User: Which surface of adenosylcobinamide kinase from Bacillales does this nanobody cover?

Target: MIKTPSLIFISGGVRSGKSSFAERKAVEIANELGGQLNYLATGVPSDPEMRLRINKHKQDRVAGKYCWETIEQSNQIEKIADRLNGQDIILLDCVTTLLNNELFFSEQEWTEPFLNSVSDRIITGIKCIKNRAKTLIVVSNEVLYEPLDGNTIVFTYGRILGKIHQLLVKEADQAFLVEAGVPIVMKGVIR

Starting nanobody: QVQLQESGGGLVQAGGSLRLSCAASGNLFRGMFGGWYRQAPGKEREFVAGIMGSLTEDADSVKGRFTISRDNAKNTVYLQMNSLKPEDTAVYYCAAIDLLEGKFYWGQGTQVTVSS

Co-folded model of the target and the binder:
């Protein structure tokens, strides 16, 4: 008996293969259960890596069985929820970029109330999309920072990203860590 | 890939001023930390000042004397050093941190020497 996860969280380092794994997971779900594939890009349009991925989806559309739609939304992701229905499979790429956009949109001081409001908005937005979509797949970066004495800005950023990741694992039906192209199950049943 | 080009170091008398510049290449934008660190002979590298977005931070040892700023159009971070003291003598390193990738980029360093 096949069970469709509502939320899948995928993390990994730079060049870990996490985005490719996330795309394969989305296509597997579409093959098994149907649905419209949507790539939700939170990066800036001029990003060379993002351009390459969008171009790959365009090439796949010409040659392939499934067509990816692209949604560009750099912040306030809850705004796309009204356009979704229960047939949409959403791949959100990525949380780290979304966090950066949300932190710098207002140019506010990084007080604890502000930081909590940013994390709450991101989690709430993800829940809104999850409730409207067939499946939401969320990709994020596992990042390592060198210890640098006296630098509280970078430390605070890492703490907030870590908090968001913990909350996402809690909400997810499945969670994976991708290392060197190999997905490691961190939560949920392997399919 | 990010490359950092430092300039502005040199010899100055105590009480004097210098301005260090760090021009960055590559895709440095939004969410990139820019900062200055220094290393005096026989000591570990220490934080001097940093800027990220509208946030700035200064080490206690330089507070009130050094000012960090940036010019987004030129992709450049500045360190204005006033009221220099002999204990400010060090190699000053520019750093950039790509928070999306978790990577640190360092310049080659520029010597600042403060004579009494």
């Amino acid at each position: 008996m096949i069970k469709t996860p509502s939320l899948i969280f995928i993390s990994g380092g730079v060049r870990s293969g996490k985005s490719s794994f996330a795309e394969r997971k989305a296509v597997e779900i579409a093959n098994e259960l149907g649905g419209q594939l949507n790539y939700l890009a939170t990066g800036v349009p001029s990003d060379p890596e993002m351009r390459l991925r969008i171009n790959k989806h365009k090439q796949d559309r010409v040659a392939g069985k499934y067509c990816w739609e692209t949604i560009e939304q750099s912040n306030q992701i809850e705004k796309i929820a009204d356009r979704l229905n229960g047939q949409d499979i959403i791949l959100l790429d990525c949380v780290t970029t979304l966090l950066n956009n949300e932190l710098f949109f207002s140019e506010q001081e990084w007080t604890e109330p502000f930081l909590n409001s940013v994390s709450d908005r991101i989690i709430t937005g993800i829940k809104c999309i999850k409730n409207r979509a067939k499946t939401l797949i969320v990709v994020s970066n596992e990042v390592l920072y060198e210890p640098l004495d006296g630098n509280t800005i970078v430390f605070t950023y890492g703490r907030i990203l870590g908090k968001i990741h913990q909350l996402l694992v809690k909400e997810a039906d499945q969670a994976f860590l991708v290392e060197a192209g190999v997905p490691i199950v961190m939560k949920g049943v392997i399919r | 890939q990010v490359q950092l080009q430092e300039s502005g170091g040199g010899l100055v008398q105590a009480g004097g001023s210098l301005r260090l510049s760090c021009a960055a290449s590559g895709n440095l934008f939004r969410g990139m930390f820019g900062g200055w660190y220094r290393q005096a002979p026989g000591k570990e590298r220490e934080f001097v000042a940093g800027i990220m977005g509208s946030l700035t931070e200064d080490a206690d040892s330089v507070k009130g004397r050094f000012t960090i700023s940036r010019d987004n159009a030129k992709n450049t971070v500045y360190l204005q050093m006033n009221s220099l003291k002999p204990e400010d003598t060090a190699v000053y390193y520019c750093a950039a941190i790509d928070l999306l990738e978790g990577k640190f980029y360092w310049g080659q360093g520029t010597q600042v020497t403060v004579s009494s």

Model: It covers helical surfaces around target Thr96 to Phe104 and Thr152 to Tyr157, plus neighboring loops, using all three CDRs and some framework. Numbering is sequential along each chain. All structures and binding changes here are computational predictions, not observations.

User: What does S54Y/E101R do? In CDR2, Ser54 grazes target Glu107, while Glu101 in CDR3 rests on target Val14.

Model: Predicted binding is improved, making this the current lead. Tyr54 packs against target Phe104, Glu107 and Gln108, with hydrogen bonds to Trp110 and the Gln108 backbone. Arg101 keeps Val14 and forms a salt bridge with target Glu49. Either added bulk or complementary charge could be responsible.

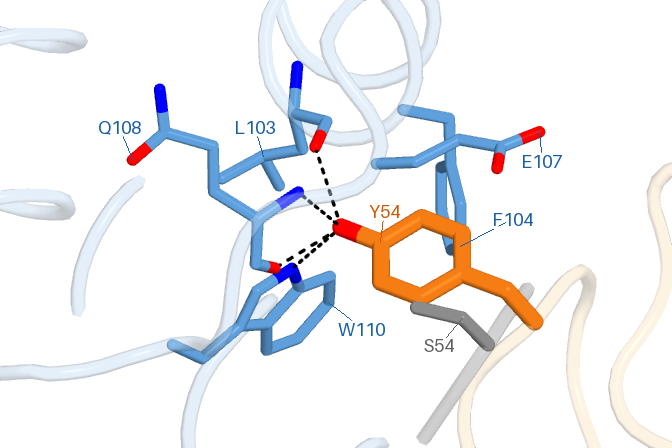
S54Y near target Phe104, Gln108 and Trp110, with the old side chain gray, the new one orange and target residues blue. The close-ups each come from a single predicted structure, whose polar contacts are dashed; the text counts only contacts that most of the models share.

User: And L55F? This CDR2 leucine lies against target Phe104, Trp110 and Ile153.

Model: It is predicted to weaken binding sharply. Phe55 trades target Phe104 for Glu109, and binder Tyr54 loses Gln108. The ring probably unsettles its neighbor.

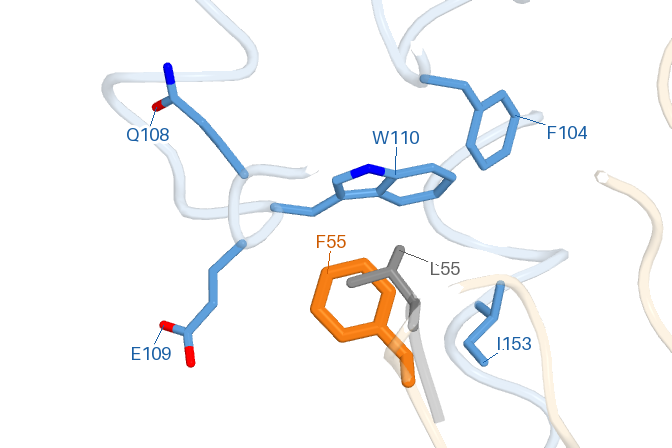
L55F beside target Glu109, Trp110 and Ile153.

User: What about F33Y/G53R? Phe33 in CDR1 touches target Asn151, Ile153 and Val154; Gly53 in CDR2 has no stable contact.

Model: The pair is expected to enhance affinity and joins the current lead. Tyr33 keeps the packing and hydrogen-bonds to target Asn151, while Arg53 reaches target Phe104. Either addition may help.

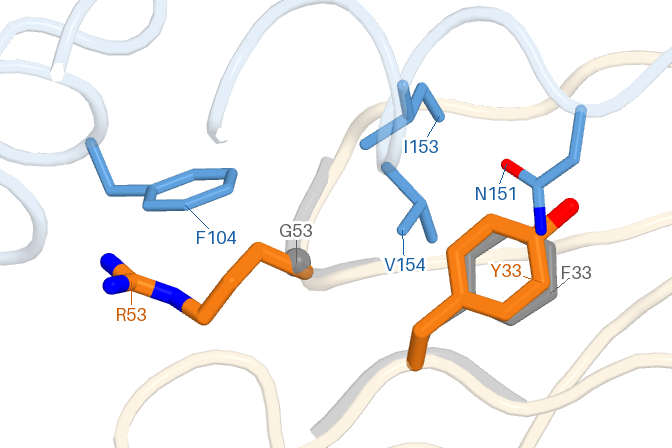
F33Y/G53R with target Phe104, Asn151, Ile153 and Val154.

User: In CDR3, Ile97 touches target Val154, and binder Phe104 covers target Tyr145, Glu146 and Leu148. How does I97N/F104K fare?

Model: Predicted binding is reduced. Asn97 still meets Val154, while Lys104 exchanges the ring's packing for a salt bridge with Glu146. Polar side chains may suit this largely nonpolar patch less well.

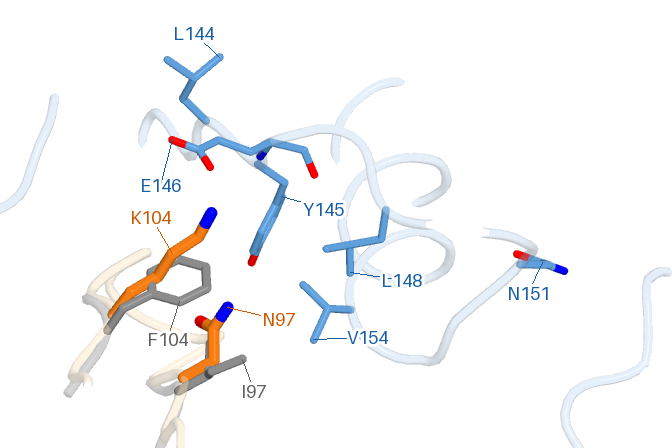
I97N/F104K near target Tyr145, Glu146, Leu148 and Val154.

User: Y33I replaces the tyrosine that bonds to target Asn151 and packs against Ile153 and Val154. What follows?

Model: It is predicted to diminish binding. Ile33 retains only Ile153, probably because it lacks both the ring's reach and the hydroxyl.

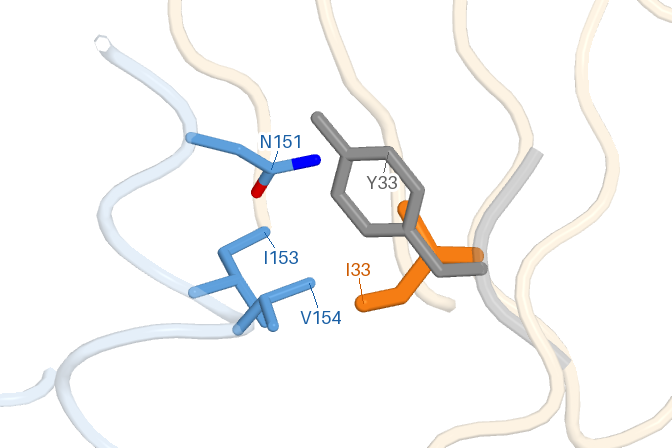
Y33I facing target Asn151, Ile153 and Val154.

User: Consider Y54T/L99A. Tyr54 now bonds to the target backbone at Leu103 and Gln108; Leu99 in CDR3 touches target Tyr157 and bonds through its backbone to Tyr145.

Model: Predicted binding is greatly reduced, and the nanobody shifts. Thr54 only brushes target Glu107, while Ala99 loses Tyr157 and bonds to Asn141 instead. Shrinking both side chains likely removes too much support.

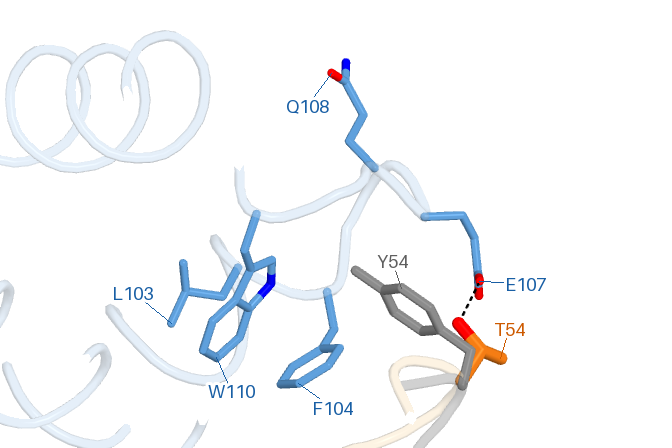
Y54T near target Leu103, Phe104, Glu107 and Gln108.

User: How does L55Y compare with the leucine against target Phe104, Trp110 and Ile153?

Model: It is expected to reduce affinity substantially. Tyr55 bonds to the target backbone at Ser106 and Gln108 but leaves Ile153, and binder Tyr54 loses both backbone bonds. The two rings seem to compete for one loop.

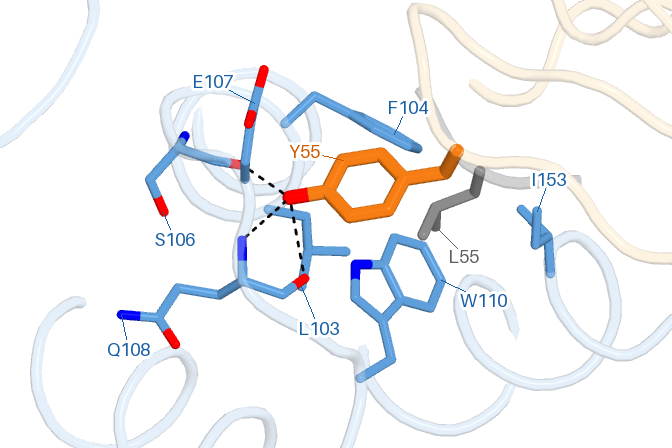
L55Y among target Ser106, Gln108, Trp110 and Ile153.

User: And L55G/F104N? Leu55 has those same partners, and binder Phe104 lies on target Tyr145, Glu146 and Leu148.

Model: This design is predicted to weaken binding severely. The model finds no reliable placement, so there are no new contacts to interpret. Removing two hydrophobic side chains is a plausible cause.

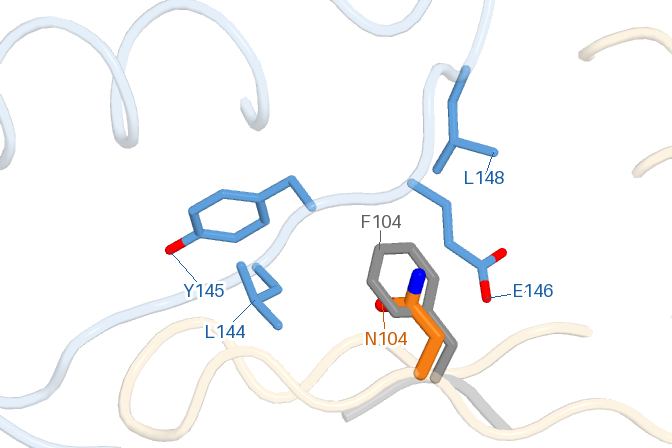
F104N with target Tyr145, Glu146 and Leu148.

User: What happens with L99W/R101K? Leu99 meets target Tyr145 and Tyr157; Arg101 touches target Val14 and pairs with Glu49.

Model: Predicted binding is reduced. Trp99 packs on target Val154 and Tyr157, and its backbone bond moves from Tyr145 to Asn141. Lys101 keeps Val14 but loses the salt bridge. Tryptophan's bulk or lysine's shorter reach could be at fault.

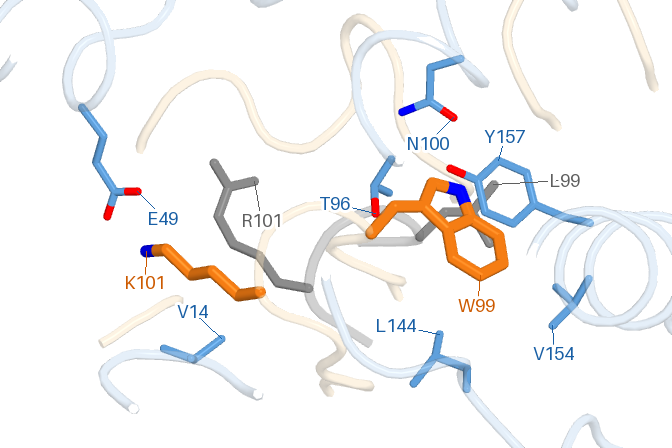
L99W/R101K near target Val14, Glu49, Val154 and Tyr157.

User: What does Y33P do to the tyrosine's hold on target Asn151, Ile153 and Val154?

Model: It is predicted to diminish binding markedly. Pro33 touches only Val154. Like isoleucine, it cannot replace the ring and hydroxyl, and it may also distort the backbone.

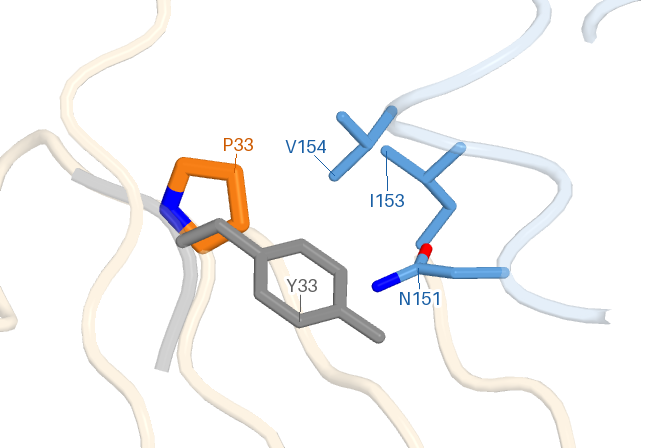
Y33P beside target Asn151, Ile153 and Val154.

User: And L100P? This CDR3 leucine packs on target Thr96 and Asn100, with a backbone bond to Asn141.

Model: It is predicted to boost binding and is carried into the current lead. Pro100 keeps those contacts, adding packing on target Thr97 and a backbone bond to Thr96. Binder Arg101 gains a salt bridge with target Asp47. Proline may hold the loop in a favorable shape.

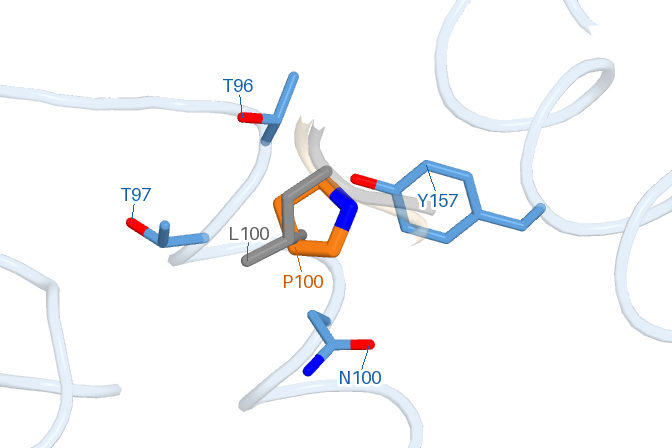
L100P against target Thr96, Thr97 and Asn100.

User: How about L55F/E57W? Leu55 now touches target Trp110 and Ile153, and Glu57 in CDR2 bonds to the target backbone at Thr152 and Ile153.

Model: Predicted binding is much reduced. Phe55 touches only target Glu109, and Trp57 bonds to Asn151 but loses both backbone bonds. Glutamate probably suits the exposed backbone NH groups at this helix's start, though L55F alone was already unfavorable.

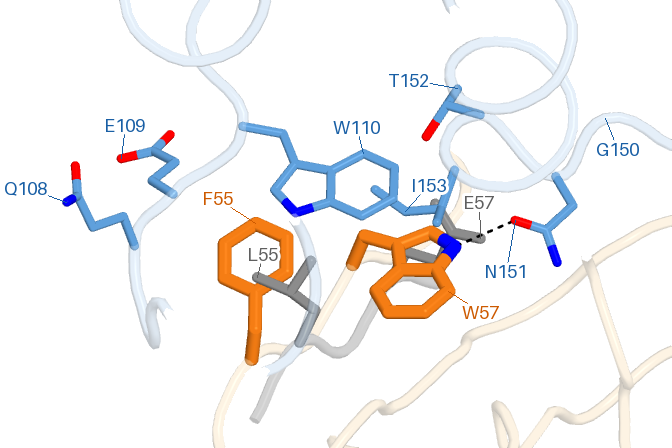
L55F/E57W near target Glu109, Asn151, Thr152 and Ile153.

User: What of I97Y/L99H? Ile97 now just skims target Asn151 and Val154, while Leu99 contacts target Tyr145, Val154 and Tyr157.

Model: The pair is expected to reduce affinity considerably. Tyr97 packs on Tyr145 and Val154 and bonds to the target Leu144 backbone, but His99 keeps only Tyr157. Binder Pro100 also loses its Thr96 bond, suggesting that the rings disturb CDR3's fit.

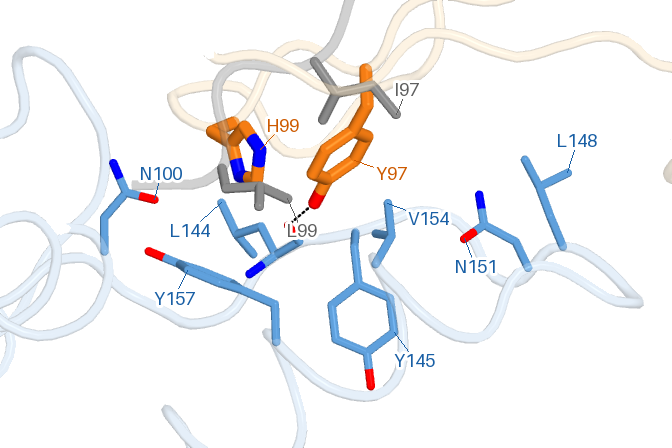
I97Y/L99H among target Leu144, Tyr145, Val154 and Tyr157.

User: Binder Phe104 now rests on target Tyr145 and Leu148. What does F104H do?

Model: Predicted binding is essentially unchanged, and the current lead stays. His104 makes no lasting contact, so the phenylalanine's packing may contribute little.

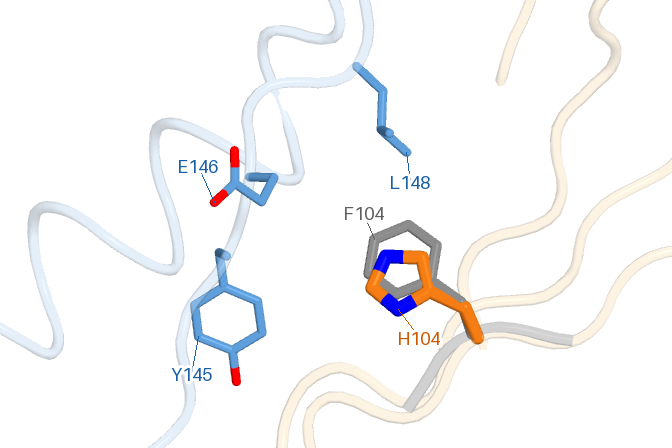
F104H near target Tyr145, Glu146 and Leu148.

User: And R53E, where the arginine leans on target Phe104?

Model: Predicted binding is about the same, so the current lead keeps arginine. Glu53 touches the same ring, suggesting that charge matters little here.

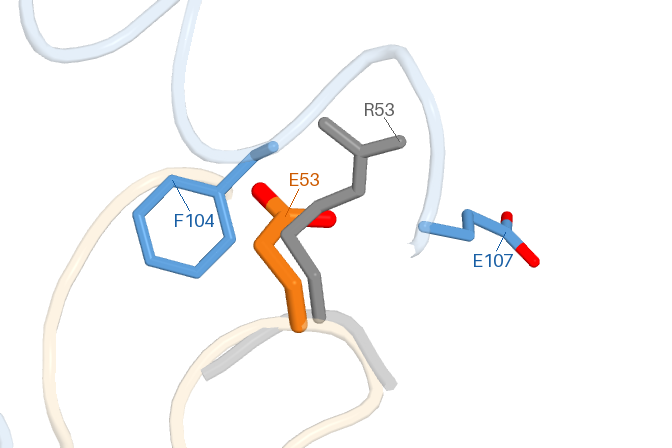
R53E beside target Phe104 and Glu107.

User: What about L55I/E57L? Leu55 sits on target Trp110 and Ile153, and Glu57 bonds to the target's Thr152 and Ile153 backbone.

Model: A large loss is predicted in binding strength. Ile55 barely reaches target Gln108 and Trp110, Leu57 packs without hydrogen bonds, and binder Tyr54 loses its backbone bonds. Altered branching and the missing carboxylate may both unseat CDR2.

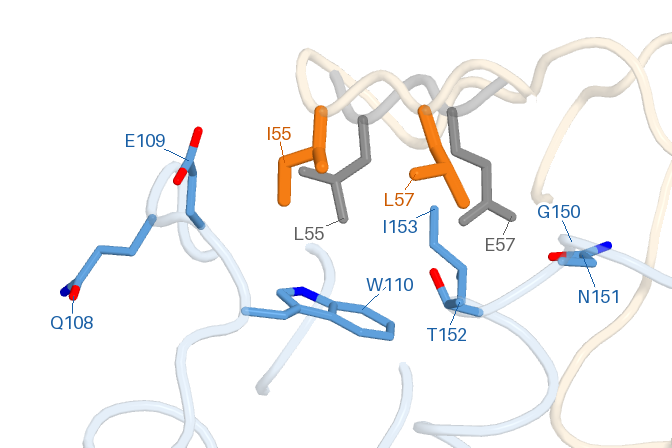
L55I/E57L near target Gln108, Trp110, Thr152 and Ile153.

User: Which design is best overall?

Model: The one carrying F33Y/G53R/S54Y/L100P/E101R. Its predicted binding is greatly improved over the start, and its interface is modelled with confidence.

Final nanobody: QVQLQESGGGLVQAGGSLRLSCAASGNLFRGMYGGWYRQAPGKEREFVAGIMRYLTEDADSVKGRFTISRDNAKNTVYLQMNSLKPEDTAVYYCAAIDLPRGKFYWGQGTQVTVSS

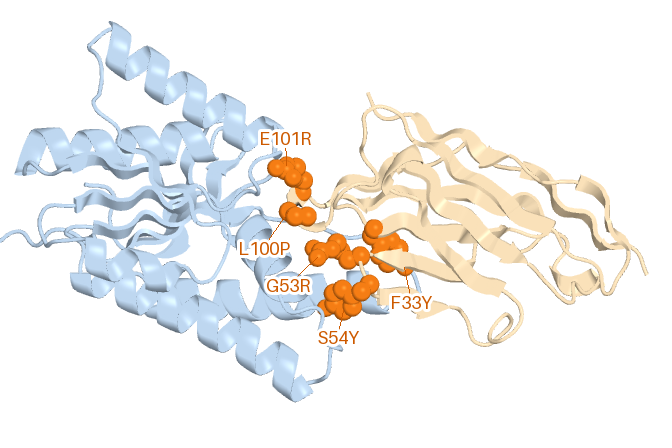
The final complex, target pale blue and nanobody pale orange, with side chains that differ from the start as orange spheres.

User: What does this target want from a binder?

Model: The predictions favor a closely fitted CDR2: Tyr54 bonding to the target backbone at Leu103 and Gln108, Leu55 against target Trp110 and Ile153, and Glu57 accepting backbone bonds from target Thr152 and Ile153. Binder Tyr33 supplies a ring and hydroxyl around target Asn151, alongside the unvaried framework residues Tyr37 and Phe47.

In CDR3, they favor Leu99 against target Tyr145, Val154 and Tyr157, a compact Pro100 by target Thr96, and a long, positive Arg101 reaching target Asp47 and Glu49. Binder positions 53 and 104 tolerate glutamate and histidine, respectively.

They argue against aromatic rings at binder position 55, losing the ring at 33, and shrinking 54 and 99 together. Replacements at 57, 97 and 99 also fare poorly, though only ever in pairs. New contacts seem a poor trade when they displace a neighbor's hydrogen bonds.